Side-chain swaps in a minibinder against a UspA family protein

The target is a nucleotide-binding universal stress protein of the UspA family, from Actinomycetes.

Target sequence: MHTDSPGMSAAKRLALTTEGPAMDSGSEYRIVVGVDGSPSSQAAFHWAVQHAELTEGVVQAVLAWQYPAFSRWEGGILVPEDFEGPARKILADTVEATVGRLDGKPVVHQDVVHSSSVPALLRAARNADLLVLGSHRGRGFFRRWCGSVSRRCARRSQCSVVIIRA

Starting binder sequence: MDKKKIMERILELAAEGMDYEKAVAKVLKEELGITDPEEIEEFMEENPIFGTKIYEAYFPGLTDEEFDALEKLEEE

Predicted starting complex, target first:
């Protein structure tokens, strides 16, 4: 009786058809993937690209960044203005490592967002067909991201979630 | 062979709580008649997307109880 509710079966069928929300143009499969520079997020991005090739879809690669909690007024530490630049480089390097020279397919959009990761990912996934995440955060630039991001996203996502292990 | 259909079926089984490797084996048997481990390995080499280990998959709209139940199955 655990997971066999009729509601889950109905949601499963809806997720697998082209009969989505009214905003669904019905023509383009959209995949959102979370990137943080870790090996698992790189594996997730690679898989997302392969899946987009399979579905003739597009990829939105999202990297969310925030200032460190300690960086505020305590101890006179000023908030670094340059966190966005390194974040963009991490995302660009991840995309380049996987796709190198794209022949225009799949289309990969790079989205660097000043936000906590869960809200940013859920917002991006609202109108997507699939959300792809890595299972564990390595020792990346943003040390506070752990497996809980993937779990929190999976619990609240409005589209299916796939979690990739490196 | 319709790789999109194969992947969709694998993801459905995984989202229902089936271990990924078991889901792949089940779908390959049902869709292609492949059961021999050597044939499965050859399929994975020719189709790398299926070789990437999916740790978990989830349908949207799960209740907290449904999600907790699926998470408990993944916990060893």
């Amino acid at each position: 009786m655990h997971t066999d509710s009729p509601g889950m079966s109905a949601a499963k069928r809806l997720a697998l058809t082209t009969e989505g929300p009214a905003m669904d143009s019905g023509s383009e499969y959209r995949i959102v993937v979370g990137v943080d520079g870790s090996p698992s997020s790189q594996a997730a991005f690679h898989w997302a690209v392969q899946h987009a090739e399979l579905t003739e879809g597009v990829v939105q690669a999202v990297l969310a960044w925030q200032y460190p909690a300690f960086s505020r007024w305590e101890g006179g530490i000023l908030v670094p203005e340059d966190f966005e630049g390194p974040a963009r480089k991490i995302l660009a390097d991840t995309v380049e490592a996987t796709v190198g020279r794209l022949d225009g397919k799949p289309v990969v959009h790079q989205d660097v967002v000043h936000s906590s990761s869960v809200p940013a990912l859920l917002r991006a996934a609202r109108n997507a067909d699939l959300l792809v995440l890595g299972s564990h955060r390595g020792r990346g630039f943003f040390r506070r991201w752990c497996g809980s991001v993937s779990r929190r996203c999976a619990r609240r996502s409005q589209c299916s979630v796939v979690i990739i292990r490196a | 062979m319709d790789k999109k259909k194969i992947m969709e079926r694998i993801l459905e089984l995984a989202a229902e709580g089936m271990d990924y490797e078991k889901a792949v084996a089940k779908v390959l048997k049902e869709e292609l008649g492949i059961t021999d481990p050597e044939e499965i390995e050859e399929f994975m080499e020719e189709n790398p997307i299926f070789g990437t280990k999916i740790y978990e998959a989830y349908f949207p709209g799960l209740t907290d109880e449904e999600f907790d139940a699926l998470e408990k199955l993944e916990e060893e």

Every structure and binding change described here is a computed prediction, not an experimental observation.

1. The first round swaps K to R at binder position 4, in the first helix, and G to N at position 61, in a loop. K4 only grazes target L54 and T55, and G61 grazes target S157. All told, the variant is predicted to bind more strongly, and it becomes the running best. R4 rests against T55, while the backbone of N61 hydrogen-bonds to target K12 and the backbone of S157. Firmer contact at either site could explain the gain, so neither swap can take sole credit.

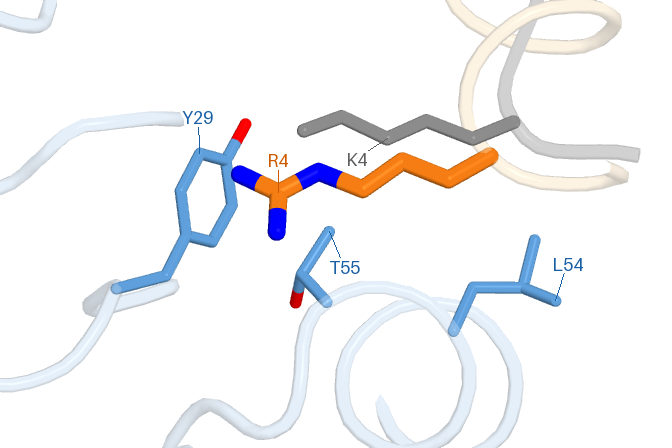
The K4R swap beside target Y29, L54 and T55, with the old side chain gray, the new one orange and target residues blue. In every panel, a dashed line is a polar contact in that particular model; the text goes by what most predictions agree on, which may be fewer bonds.

2. The swap is F to W at position 67, in the binder's fourth helix, where F67 lies against target R151, A154 and R155. The predicted binding outcome, relative to the running best, is a large loss. W67 keeps A154 and R155 but leaves R151, and the binder shifts. New salt bridges form nearby, but binder Y58 loses target V161, and binder F59 loses target M8 and R13. The larger ring probably cannot fit without displacing the binder.

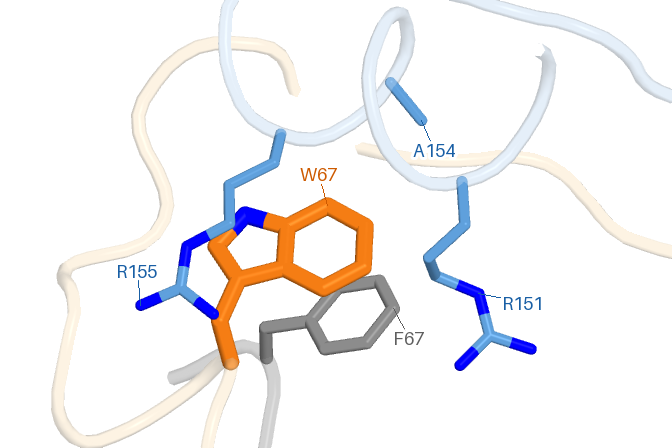
F67W near target R151, A154 and R155, with the old binder overlaid on the new pose.

3. Next is Y to W at position 55, in the binder's strand. Y55 makes a backbone hydrogen bond with target I163 and lies against I163 and R165. This variant falls far short of the running best in predicted binding. The pose moves, and W55 contacts target W47 and V162 instead. The bond to I163 disappears, as does the backbone bond from binder K53 to target R165. The bulkier ring seems to disrupt the pairing between binder and target strands.

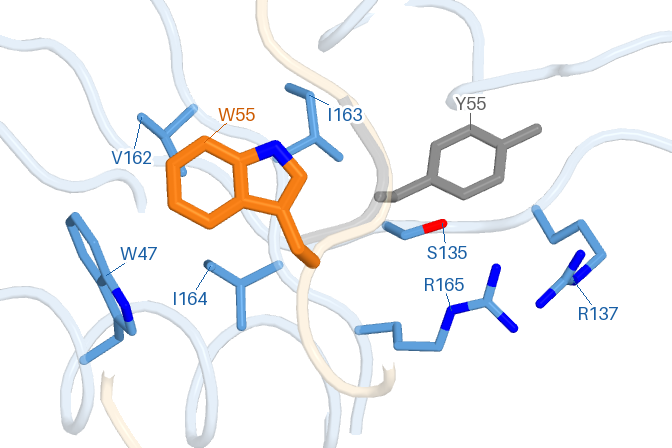
Y55W among target W47, V162, I163 and R165.

4. This round swaps R to S at binder position 4, where the arginine rests on target T55. Compared with the running best, its modelled binding is judged much worse. No reliable binding arrangement emerges, so there are no new contacts to read. Serine is short and uncharged, whereas lysine and arginine both reach the target, suggesting that length, positive charge or both matter here.

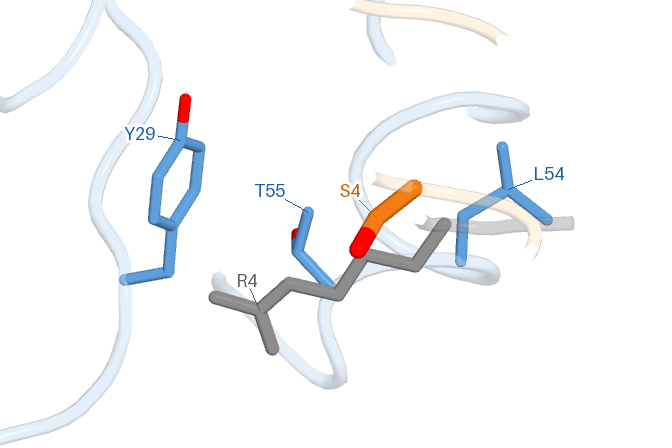
R4S near target Y29, L54 and T55, overlaid on the earlier design's pose.

5. The swap is L to E at position 11, in the binder's first helix, where the leucine sits against target V162. Overall, the variant is expected to bind far more weakly, and the model cannot place it with confidence. A likely reason is that glutamate brings a charge onto a hydrophobic patch, where shedding its surrounding water is costly.

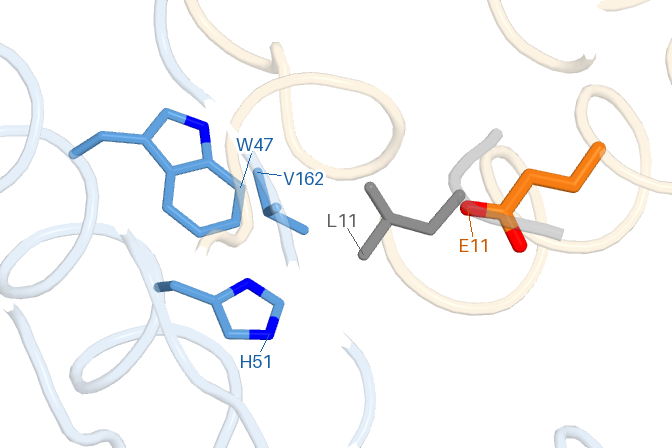
L11E near target W47, H51 and V162, overlaid on the earlier design's pose.

6. Two binder swaps come together: I to E at position 49 and D to E at position 64. I49, in a loop, nestles against target W47, Q50, H51 and L54, while D64, in the fourth helix, forms salt bridges with target R155 and R156. Against the running best, the computed result is a heavy loss of binding, with no dependable pose. Replacing a well-packed hydrophobic residue with a charge is the more drastic chemical change, but the longer acid at 64 could also contribute.

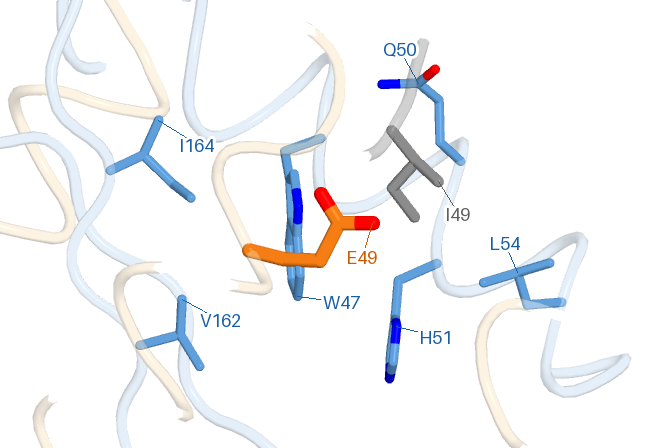
I49E near target W47, Q50, H51 and L54, overlaid on the earlier design's pose.

7. This round swaps E to A at position 12, in the binder's first helix. E12 only brushes target L16 and T17. The variant badly underperforms the running best in predicted binding. A12 makes no lasting contact and the binder shifts, pulling its F59 off target M8 and L16 and breaking the bond from its N61 to target K12. So light an original contact hardly explains the size of the loss, though a longer side chain may help seat this edge.

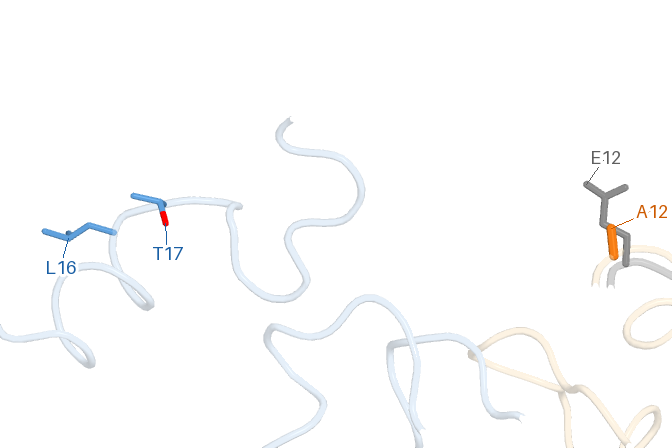
E12A beside target L16 and T17.

8. The swap is D to Y at binder position 64, whose aspartate pairs with target R155 and R156. Set against the running best, the variant's computed binding is much worse, and its position on the target is uncertain. Tyrosine cannot form those salt bridges and needs far more room, so this arginine-rich spot plausibly prefers a compact acid.

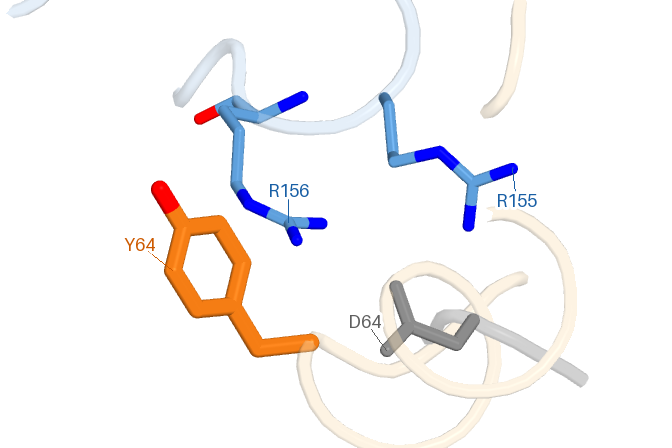
D64Y near target R155 and R156, overlaid on the earlier design's pose.

9. Binder position 12 returns with E to M, again replacing the glutamate that skims target L16 and T17. All told, the variant is predicted to bind about as well as the running best, which stays in place. M12 leans on target R13 and L16. Taken with the alanine result, this suggests that side-chain length matters more here than negative charge.

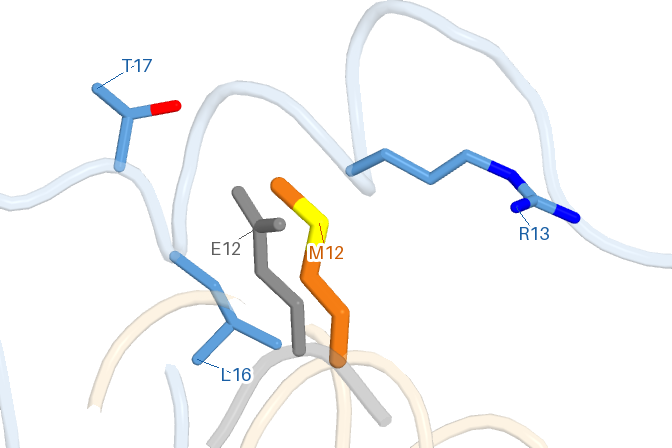
E12M beside target R13, L16 and T17.

10. This round swaps F to Q at binder position 67, where the ring contacts target R151, A154 and R155. The modelled outcome for binding is a large loss relative to the running best. Q67 touches R155 and hydrogen-bonds to its backbone but gives up R151 and A154. The binder moves, and its F59 trades target M8, R13 and L16 for S160. Since tryptophan also fares poorly, the site appears to favor a nonpolar ring of phenylalanine's size.

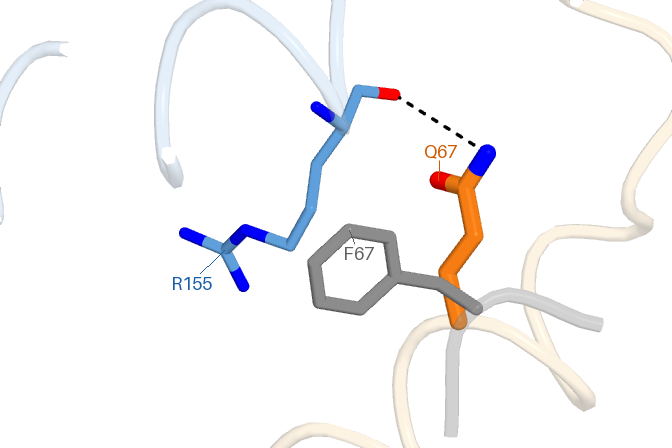
F67Q beside target R155, with the old binder overlaid on the new pose.

11. The binder swaps are P to Y at position 60 and F to Y at position 67. P60, in the loop after the strand, sits against target Q158, C159 and S160, and F67 against target R151, A154 and R155. This variant trails the running best by a wide margin in predicted binding and has no trustworthy pose. Replacing proline may loosen or crowd the loop, and the added hydroxyl may not fit at 67, but the two effects cannot be separated.

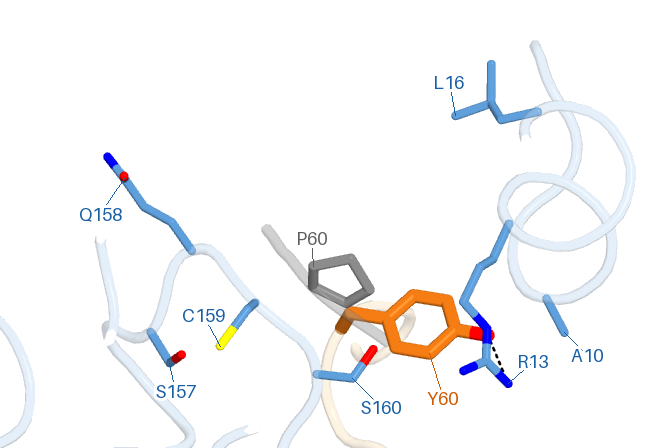
P60Y near target Q158, C159 and S160.

12. The swap is K to R at position 3, in the binder's first helix, where the lysine lies on target L54. In comparison with the running best, computed binding is judged roughly equivalent, and the swap is not kept. R3 touches the same leucine, which gains a contact with binder M7 and loses one with binder I49. Either long, basic side chain seems able to cover L54.

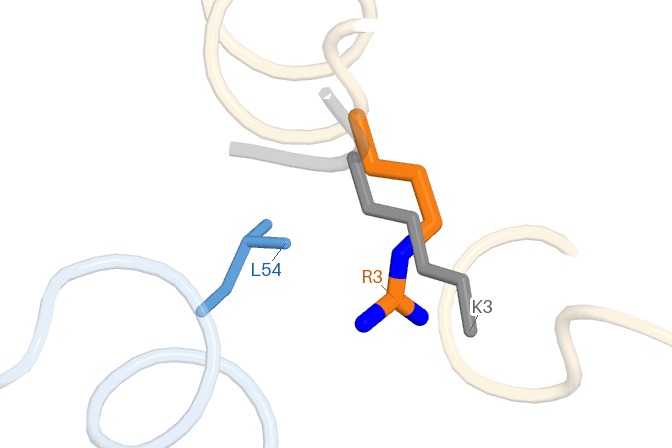
K3R beside target L54.

13. This round pairs R to Q at binder position 4 with A to Y at position 69. R4 contacts target T55, while A69, in the fourth helix, has no consistent contact with the target. Altogether, the variant is expected to bind far more weakly, and no convincing complex is found. Losing the positive charge at 4 would fit the serine result, although the bulky tyrosine at 69 could also be responsible.

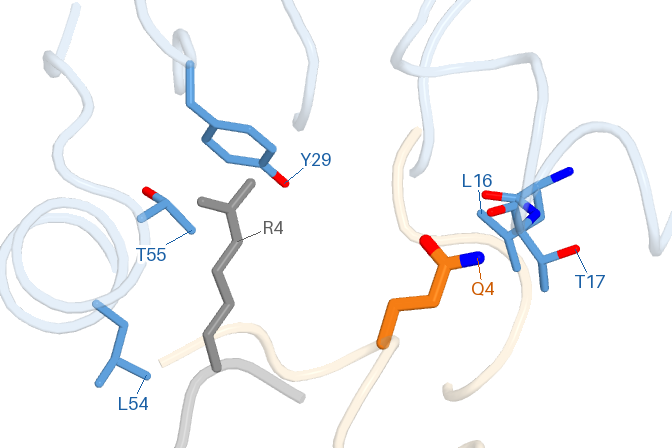
R4Q near target Y29, L54 and T55, overlaid on the earlier design's pose.

14. The swap is E to Q at position 56, in the binder's strand, where E56 forms a backbone hydrogen bond with target I163. The predicted binding outcome is a gain, and this variant becomes the running best. Q56 keeps that bond and also rests against I163, while binder D64 loses its salt bridge to target R156. A neutral amide may sit more easily than a charge beside isoleucine, though these modest contact changes do not fully explain the gain.

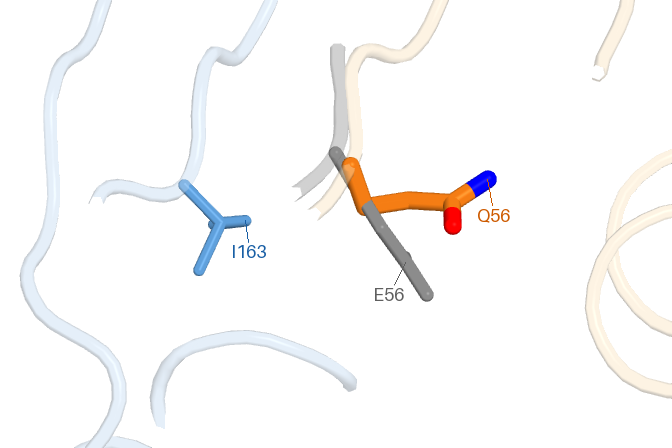
E56Q beside target I163.

15. Two swaps fall in the loop before the binder's strand: P to G at position 48 and K to H at position 53. P48 is only just in contact with target Q50, and K53 with target I164 and R165. The variant performs far below the running best in modelled binding and cannot be placed reliably. The faint original contacts offer little explanation. Glycine may make the loop too flexible, but histidine's share is unknown.

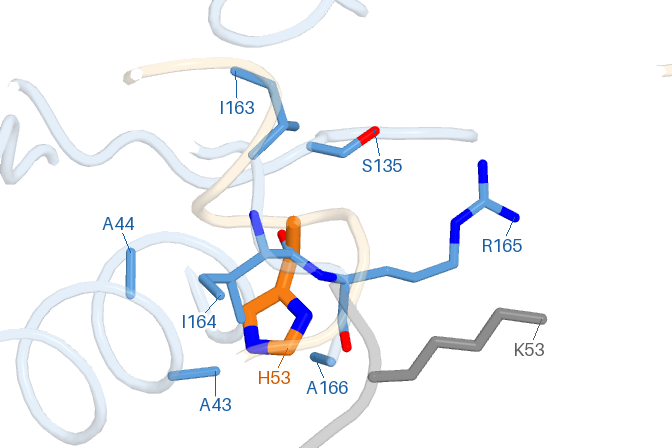
K53H near target I163, I164 and R165, overlaid on the earlier design's pose.

The best design overall comes from round 14 and carries K4R, E56Q and G61N. It is predicted to bind far better than the starting binder, with a confidently modelled interface.

Final binder sequence: MDKRKIMERILELAAEGMDYEKAVAKVLKEELGITDPEEIEEFMEENPIFGTKIYQAYFPNLTDEEFDALEKLEEE

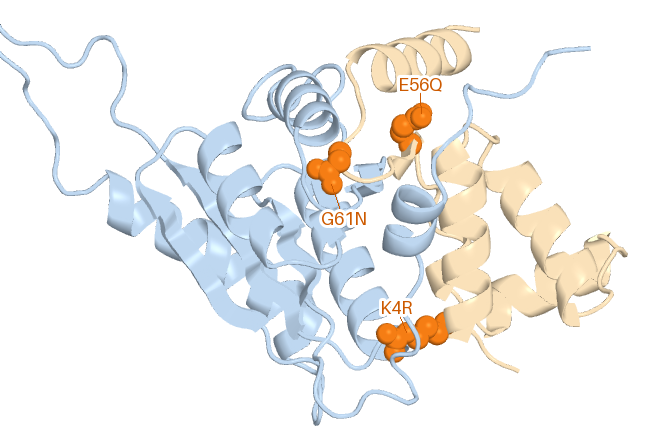
The whole final complex, with the target pale blue, the binder pale orange and the side chains that differ from the start as orange spheres.

The predictions favor a binder that pairs its backbone with the target's strand, through binder Y55 and Q56 at target I163 and binder Y58 at target V161. Tyrosine is preferred over tryptophan at 55, and glutamine over glutamate at 56. Alongside, hydrophobic binder residues M7, L11, I49 and I54 cover the patch around target W47, L54 and V162. After the strand, binder F59, P60 and N61 meet the target around M8 to L16 and S157 to S160.

At the arginine-rich surface around target R151 and R155, the predictions favor phenylalanine at binder position 67, surrounded by the acids D64, D68 and E71. In the binder's first helix, they favor long, basic side chains at 3 and 4, near target L54 and T55, and a long side chain, acidic or nonpolar, at 12, near target L16.

The changes to avoid, on these predictions, are a charge at binder position 11, short side chains at 4 or 12, tryptophan at 55 or 67, glutamine at 67 and tyrosine at 64. An acid at 49 and replacements for the prolines at 48 and 60 also look risky, though each appears only alongside another swap.